# Nanobody variants against GrdX

The target was the GrdX protein from Bacillota.

Target sequence: MKYLIVTNNPAVAEKNDNMLFVEGSAEETLIKVRDLVHEGYELISHPLAASLRMMFSPFRSVILGKKSTKVDSFSAEIIEDSIIKYKRHMDFRKRDTANAEDYKMIDLILLEAALAEQPVTW

Starting nanobody, numbered sequentially along the chain: ELQLVESGGGLVQAGGSLTVSCAASGRTSSIVLMGWSRQAPGKERELVAVIVPGGPTWYADTVKGRFTISRDNAKNTLYLQMNSLKPEDTAMYYCAAILASRWNPEYWGQGTQVTVSG

A model of the two together, with the target as the first chain:
Amino acid sequence: MKYLIVTNNPAVAEKNDNMLFVEGSAEETLIKVRDLVHEGYELISHPLAASLRMMFSPFRSVILGKKSTKVDSFSAEIIEDSIIKYKRHMDFRKRDTANAEDYKMIDLILLEAALAEQPVTW
Amino acid sequence: ELQLVESGGGLVQAGGSLTVSCAASGRTSSIVLMGWSRQAPGKERELVAVIVPGGPTWYADTVKGRFTISRDNAKNTLYLQMNSLKPEDTAMYYCAAILASRWNPEYWGQGTQVTVSG
Repeated sequence: MKYLIVTNNPAVAEKNDNMLFVEGSAEETLIKVRDLVHEGYELISHPLAASLRMMFSPFRSVILGKKSTKVDSFSAEIIEDSIIKYKRHMDFRKRDTANAEDYKMIDLILLEAALAEQPVTW
Repeated sequence: ELQLVESGGGLVQAGGSLTVSCAASGRTSSIVLMGWSRQAPGKERELVAVIVPGGPTWYADTVKGRFTISRDNAKNTLYLQMNSLKPEDTAMYYCAAILASRWNPEYWGQGTQVTVSG
């Protein structure tokens, strides 16, 4: 099974070889995911998996699946909608960098839970 | 389905202590983490504490050293012990659970009000 993790979270990068590290913001991470989806990757996890109310985190991790020759329209719809929702949530707000270590660990735990949901097909 | 019901809120004086509880029922075996968030009037909901069953705990800086999250596995009940309470801790406290799911993984309770006077 092949998956690709797109993440700006160093804790995720340290524990996962099959990842693409984004040096940047959570928004830039979502934009990278969008670009990959339009290159043919499918979404495996929701780009805004945790509630927006818990979303002052500067970190984001998203799981992509196989790359196809055609764009997966379901994945494209979800990532485009997710970017719109993220921007609206963060409009005129600041990320919570004071709790960065806590948000790194929560993002990692949520990512690992999403990976474990795929024990058979991967 | 998973249901979360908070209880134990109330009025307490600054410097006092209070424990709030969250009873979980239904799909409790699918839970990968639980936590408490709070929302003061006119403010956004903020994460307070998280516990991974059988694993580590995390706390927001504003509550570290004063609050303790714990879980009673036999009762499927999550607790938040709150000590040295401040007026700034006044909020509706919400229990949350995250299930093992790639999509729409979270459940919330109805909340329990904690009011710190003084």

All structures and binding effects described here were computed rather than measured.

## 1. E106L

Leucine replaced Glu106 in CDR3 of the starting nanobody, the first reference, whose pose was too uncertain to assign contacts. The variant's predicted hold on the target was weaker than the reference's. It also lacked a reliable pose, leaving the loss unexplained.

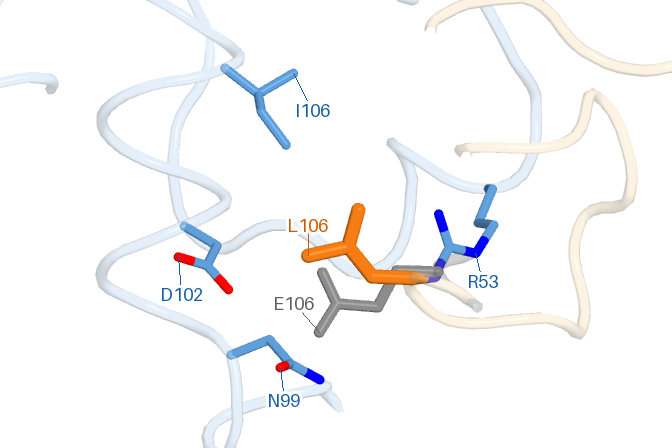
E106L near target Arg53, Asn99, Asp102 and Ile106, with the earlier binder overlaid on the new pose (old side chain gray, new orange, target residues blue). Only one of the repeated predictions is pictured each time, with dashes for its possible hydrogen bonds; some don't hold up in repeat predictions, and the text doesn't count them.

## 2. E106F

The same glutamate, its contacts still unknown, became phenylalanine. This variant was predicted to perform worse than the reference. Again, no dependable pose emerged to suggest why.

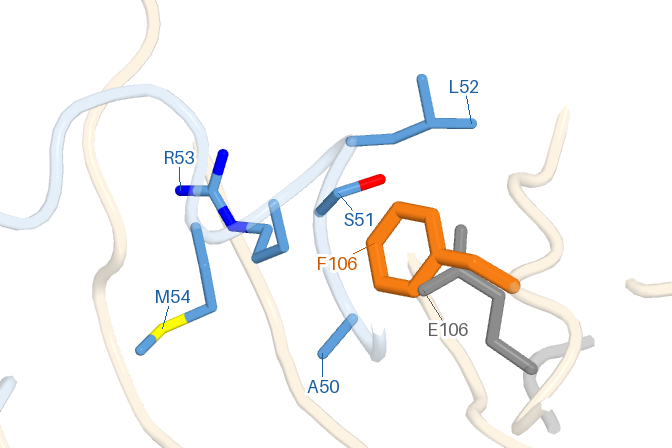
E106F with target residues Ala50 through Met54.

## 3. W58M

Methionine replaced Trp58 in CDR2, whose partners were likewise uncertain. The computed result was tighter binding, and this variant became the reference. The nanobody now had a defined pose, with Met58 against target Asn99, Asp102, Tyr103 and Ile106. A flexible side chain may have fitted this largely helical surface better than a rigid indole.

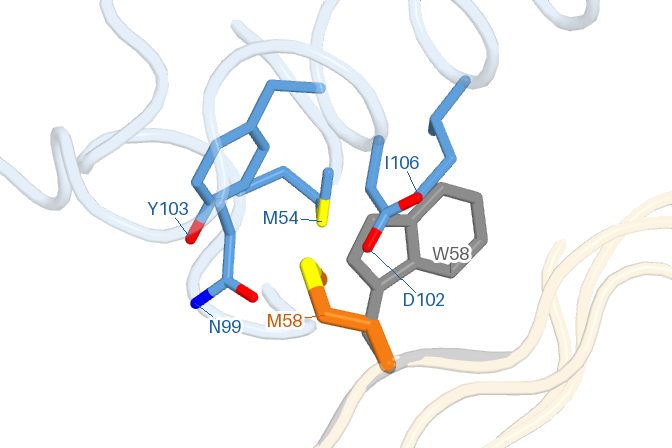
W58M with target Asn99, Asp102, Tyr103 and Ile106, the earlier binder overlaid on the new pose.

## 4. E106S

Binder Glu106, now grazing target Ala50 and Leu52, became serine. The substitution made for an essentially unchanged binder in the predictions and was not kept. Ser106 had no lasting contact, while binder Arg102 traded its salt bridge with target Glu117 for a hydrogen bond to the Gln118 backbone. Position 106 may tolerate polar residues better than hydrophobic ones, although leucine and phenylalanine were tested in a different background.

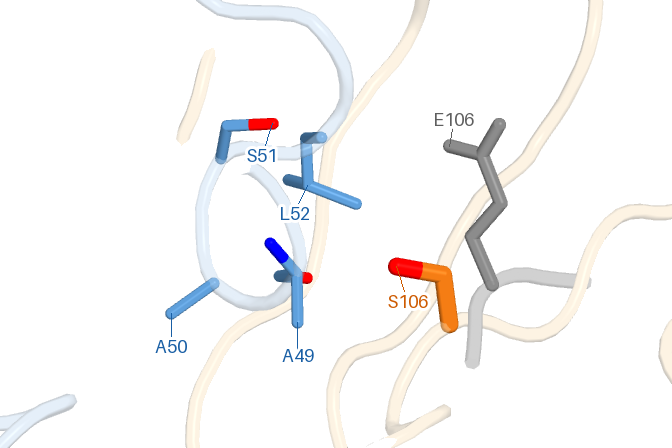
E106S with target residues Ala49 through Leu52.

## 5. R102H

Histidine replaced Arg102 in CDR3, which lay against target Ile44, Ser45, Ala114 and Gln118 and formed a salt bridge with Glu117. The substitution appeared to have little effect on modelled binding, so arginine stayed. His102 lost the salt bridge but kept hydrogen bonds to target His46 and Gln118, and added one to the Ala114 backbone, which may have compensated.

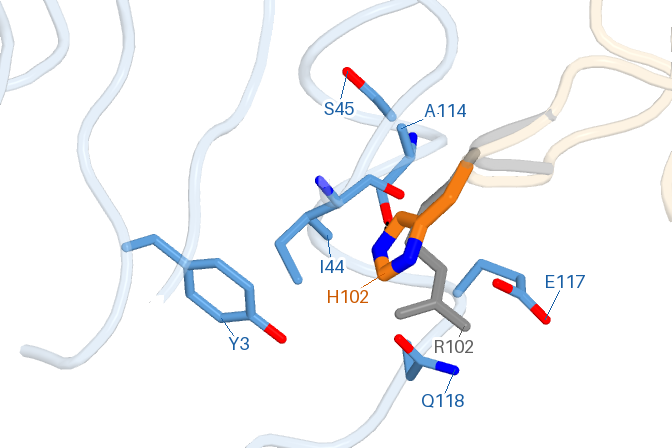
R102H with target Ile44, Ala114, Glu117 and Gln118.

## 6. V32Q

Val32 in CDR1, in light contact with target Leu110 and Ala113, became glutamine. Predicted binding was weaker than in the reference. The variant could not be placed reliably, so a poor match between the longer side chain and this nonpolar patch was only a tentative explanation.

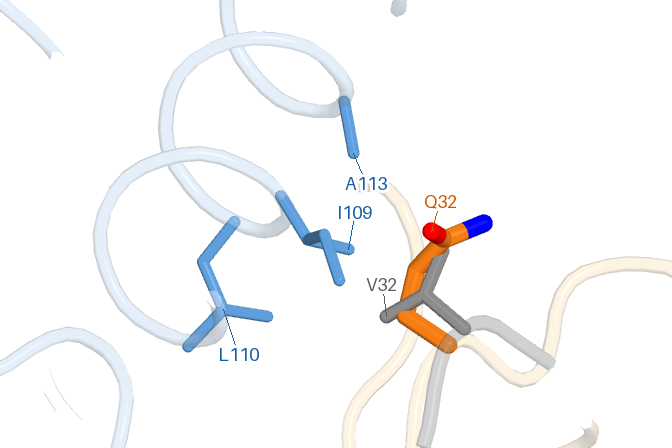
V32Q with target Ile109, Leu110 and Ala113.

## 7. P56F

Phenylalanine replaced Pro56 in CDR2, which rested on target Met105. The variant performed far better in the predictions and became the reference, with W58M retained. Phe56 reached target Asp102, Met105 and Ile106, its ring probably covering more of the helix than proline could. Elsewhere, binder Ser29 gained a backbone hydrogen bond with target Val120, and binder Ile31 gained packing and a hydrogen bond with target Trp122. Securing the target's C-terminal tail likely contributed too.

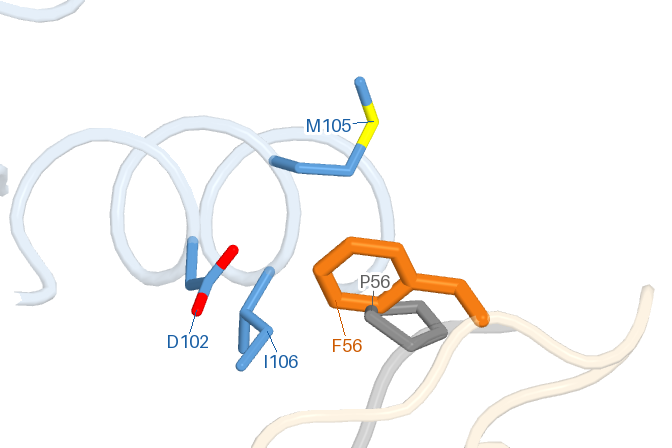
P56F with target Asp102, Met105 and Ile106.

## 8. I51Y

Ile51 in CDR2, which touched target Trp122, became tyrosine. This made for a far worse predicted binder. Tyr51 found no stable partner, and binder Ser29 and Ile31 lost their hold on target Val120 and Trp122. The bulky ring probably left too little room for the tail.

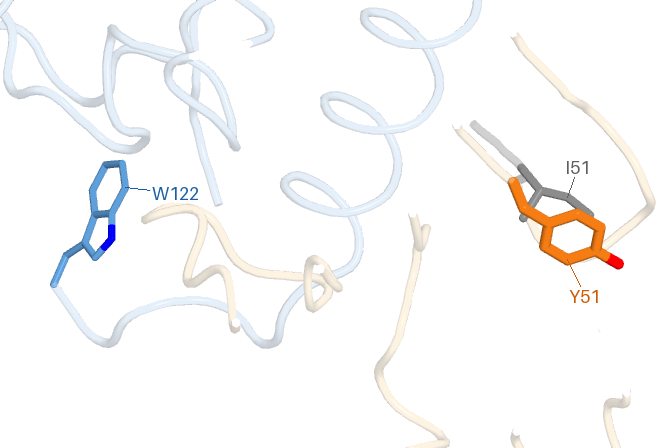
I51Y with target Trp122.

## 9. L33S

Serine replaced Leu33 in CDR1, which sat against target Leu52 and Leu110. The substitution appeared to impair computed binding severely. Ser33 only brushed those leucines and Trp122, and binder Trp103 lost its packing against target Leu43 and Ile44. A small hydroxyl side chain presumably could not fill the hydrophobic space that leucine had occupied.

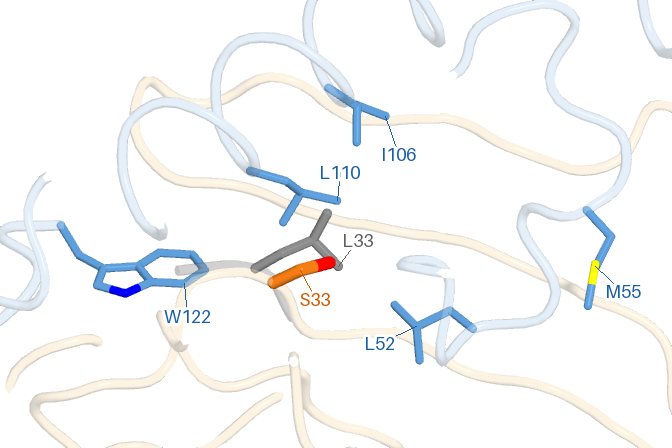
L33S with target Leu52, Met55, Leu110 and Trp122.

## 10. R102N

Binder Arg102 became asparagine. In this reference, the arginine paired with target Glu117 and hydrogen-bonded to Tyr3 and the backbones of His46, Ala114 and Leu115. The variant's modelled grip on the target was weaker. Asn102 touched target Ile44 and hydrogen-bonded to Glu117, but the salt bridge and the other hydrogen bonds were gone. Unlike histidine, asparagine may have been too small to span this site.

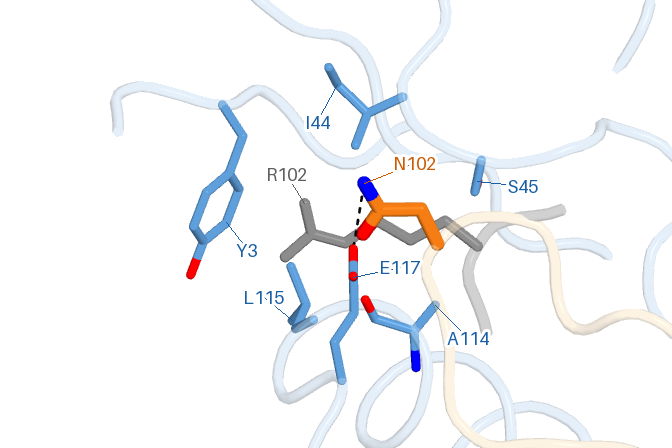
R102N with target Tyr3, Ile44, Ala114, Leu115 and Glu117.

## 11. P53L

Leucine replaced Pro53 in CDR2, which contacted target Val120 and Trp122. The variant was predicted to fare worse than the reference. Leu53 kept both partners, but binder Ala96 lost its packing and Glu106 its hydrogen bond with target Leu52. The local contacts did not explain the decline; proline's rigidity may have helped shape the loop.

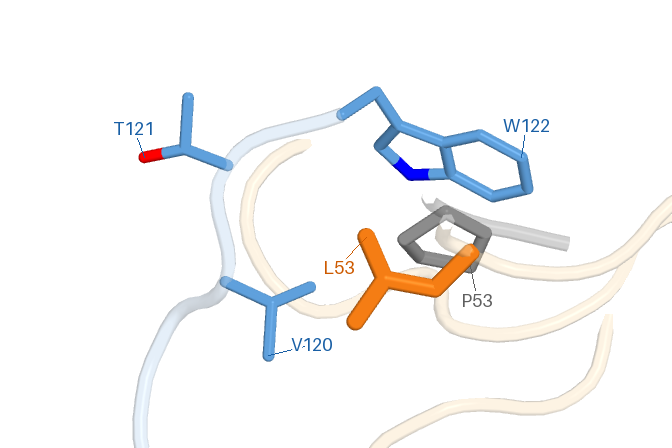
P53L with target Val120, Thr121 and Trp122.

## 12. I51T

Binder Ile51, still against target Trp122, became threonine. The calculation gave tighter binding, and the substitution joined W58M and P56F in the reference. Thr51 kept the tryptophan contact, while binder Val32, Leu47 and Met58 gained packing against target Leu110, Met55 and Asn99, respectively. Some contacts went, including a hydrogen bond from binder Asn73 to target Trp122. Given the tyrosine result, a smaller branched residue may have let the surfaces settle together more closely.

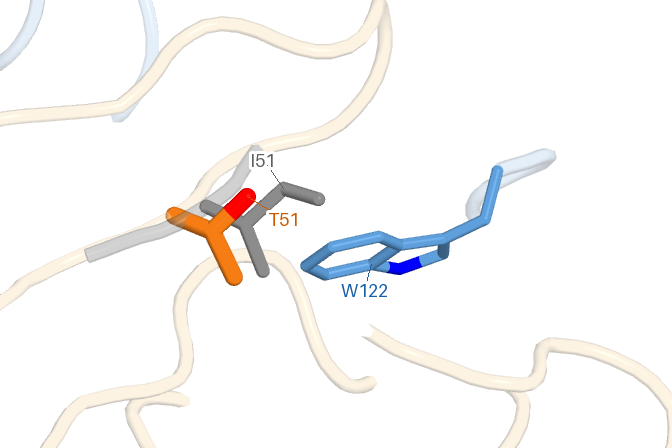
I51T with target Trp122.

## 13. V32M

Methionine replaced binder Val32, now nestled against target Leu110, Ala113 and Val120. The result was a worse predicted binder. Met32 kept those partners and reached target Ile109, but binder Leu47 lost its contact with target Met55. The extra length may have disturbed the fit elsewhere.

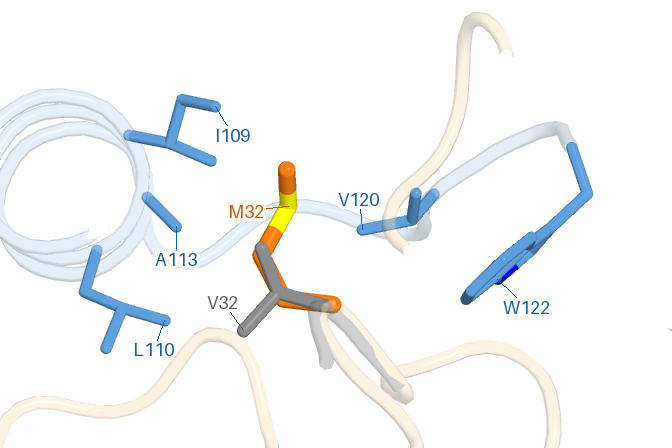
V32M with target Ile109, Leu110, Ala113 and Val120.

## 14. I98W

Ile98 in CDR3, which leaned on target Leu52 and Leu110, became tryptophan. This appeared to weaken modelled binding greatly. Trp98 merely skimmed target Ala50 and Ser51, and binder Arg102 lost hydrogen bonds to target Tyr3 and Glu117. The indole was probably too large for the space beside the leucines.

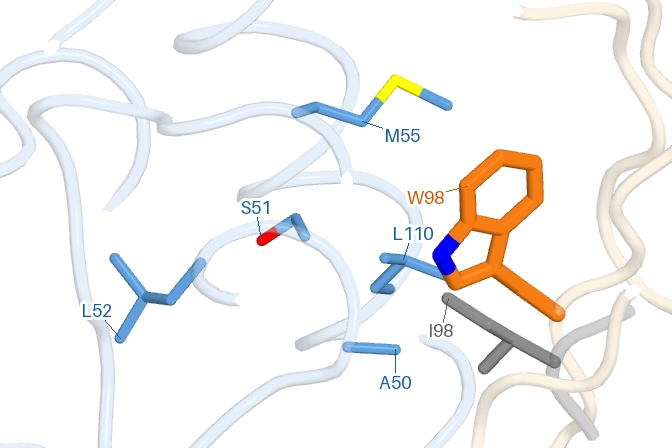
I98W with target Ala50, Ser51, Leu52 and Leu110.

## 15. A100Y

Tyrosine replaced Ala100 in CDR3, which touched target Ala113. The variant was expected to bind more weakly than the reference. Tyr100 additionally reached target Glu117, Gln118 and Pro119, but binder Ser29 and Arg102 lost backbone hydrogen bonds to target Val120 and Glu117, respectively. The added packing apparently did not repay the disturbance to the tail.

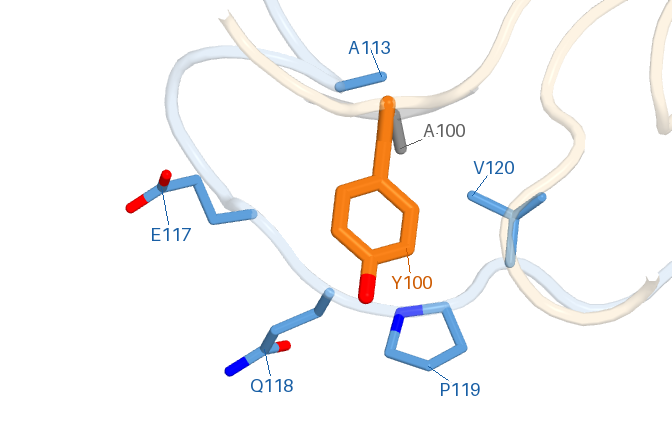
A100Y with target Ala113 and Glu117 through Val120.

## 16. V32F

Binder Val32, against target Leu110, Ala113 and Val120, became phenylalanine. In the predictions, this variant performed far worse than the reference. Phe32 had the same partners, but despite some gains elsewhere, binder Leu47, Met58 and Ile98 lost packing with target Met55, Asn99 and Leu110, respectively. Together with glutamine and methionine, this suggested little room for anything larger than valine.

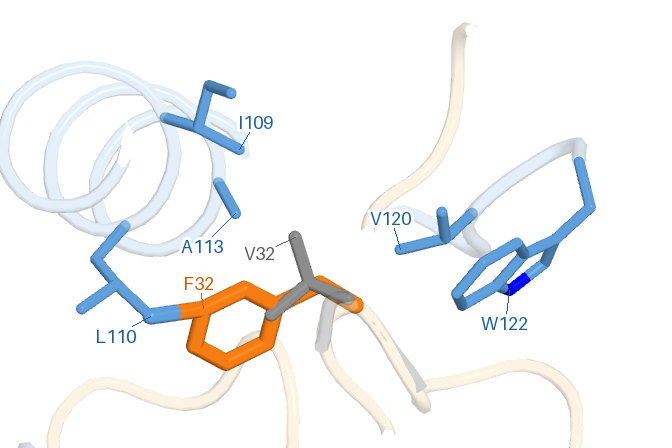
V32F with target Leu110, Ala113, Val120 and Trp122.

## The best design and what the predictions favored

The best design carried I51T, P56F and W58M, and was predicted to bind far better than the starting nanobody, with a confidently modelled interface.

Final sequence: ELQLVESGGGLVQAGGSLTVSCAASGRTSSIVLMGWSRQAPGKERELVAVTVPGGFTMYADTVKGRFTISRDNAKNTLYLQMNSLKPEDTAMYYCAAILASRWNPEYWGQGTQVTVSG

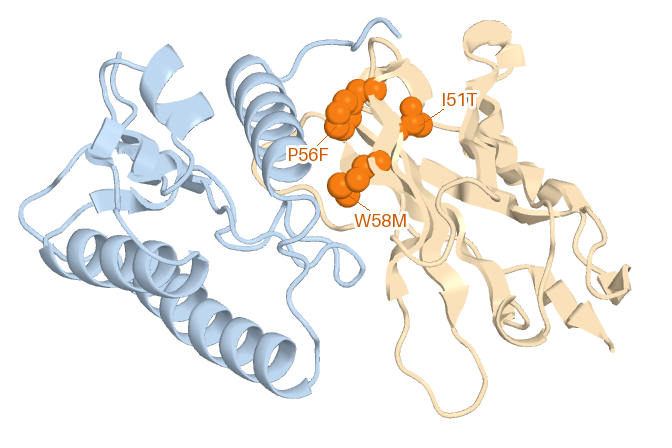
The final complex, with the target pale blue, the binder pale orange and side chains that differ from the start as orange spheres.

The predictions favored hydrophobic side chains of closely matched size along the target helix from Asp102 to Ala113. Binder Phe56 and Met58 covered the region around target Ile106, while the aliphatic Val32, Leu33 and Ile98 gathered around target Leu110. The target's tail was best held by compact residues at binder positions 51 and 53, here threonine and proline, with backbone hydrogen bonds from binder Ser29 and Ile31.

In CDR3, position 102 called for a polar side chain large enough to reach both target Ile44 and Ala114. Arginine and histidine served about equally, so the salt bridge seemed dispensable. Beside it, binder Trp103, never varied, lay against target Leu43 through His46 and Phe74.

The predictions disfavored added bulk at binder positions 32, 51, 53, 98 and 100, serine at 33, asparagine at 102 and, on less certain evidence, hydrophobic residues at 106. Reaching more target residues did not help when it cost the existing fit.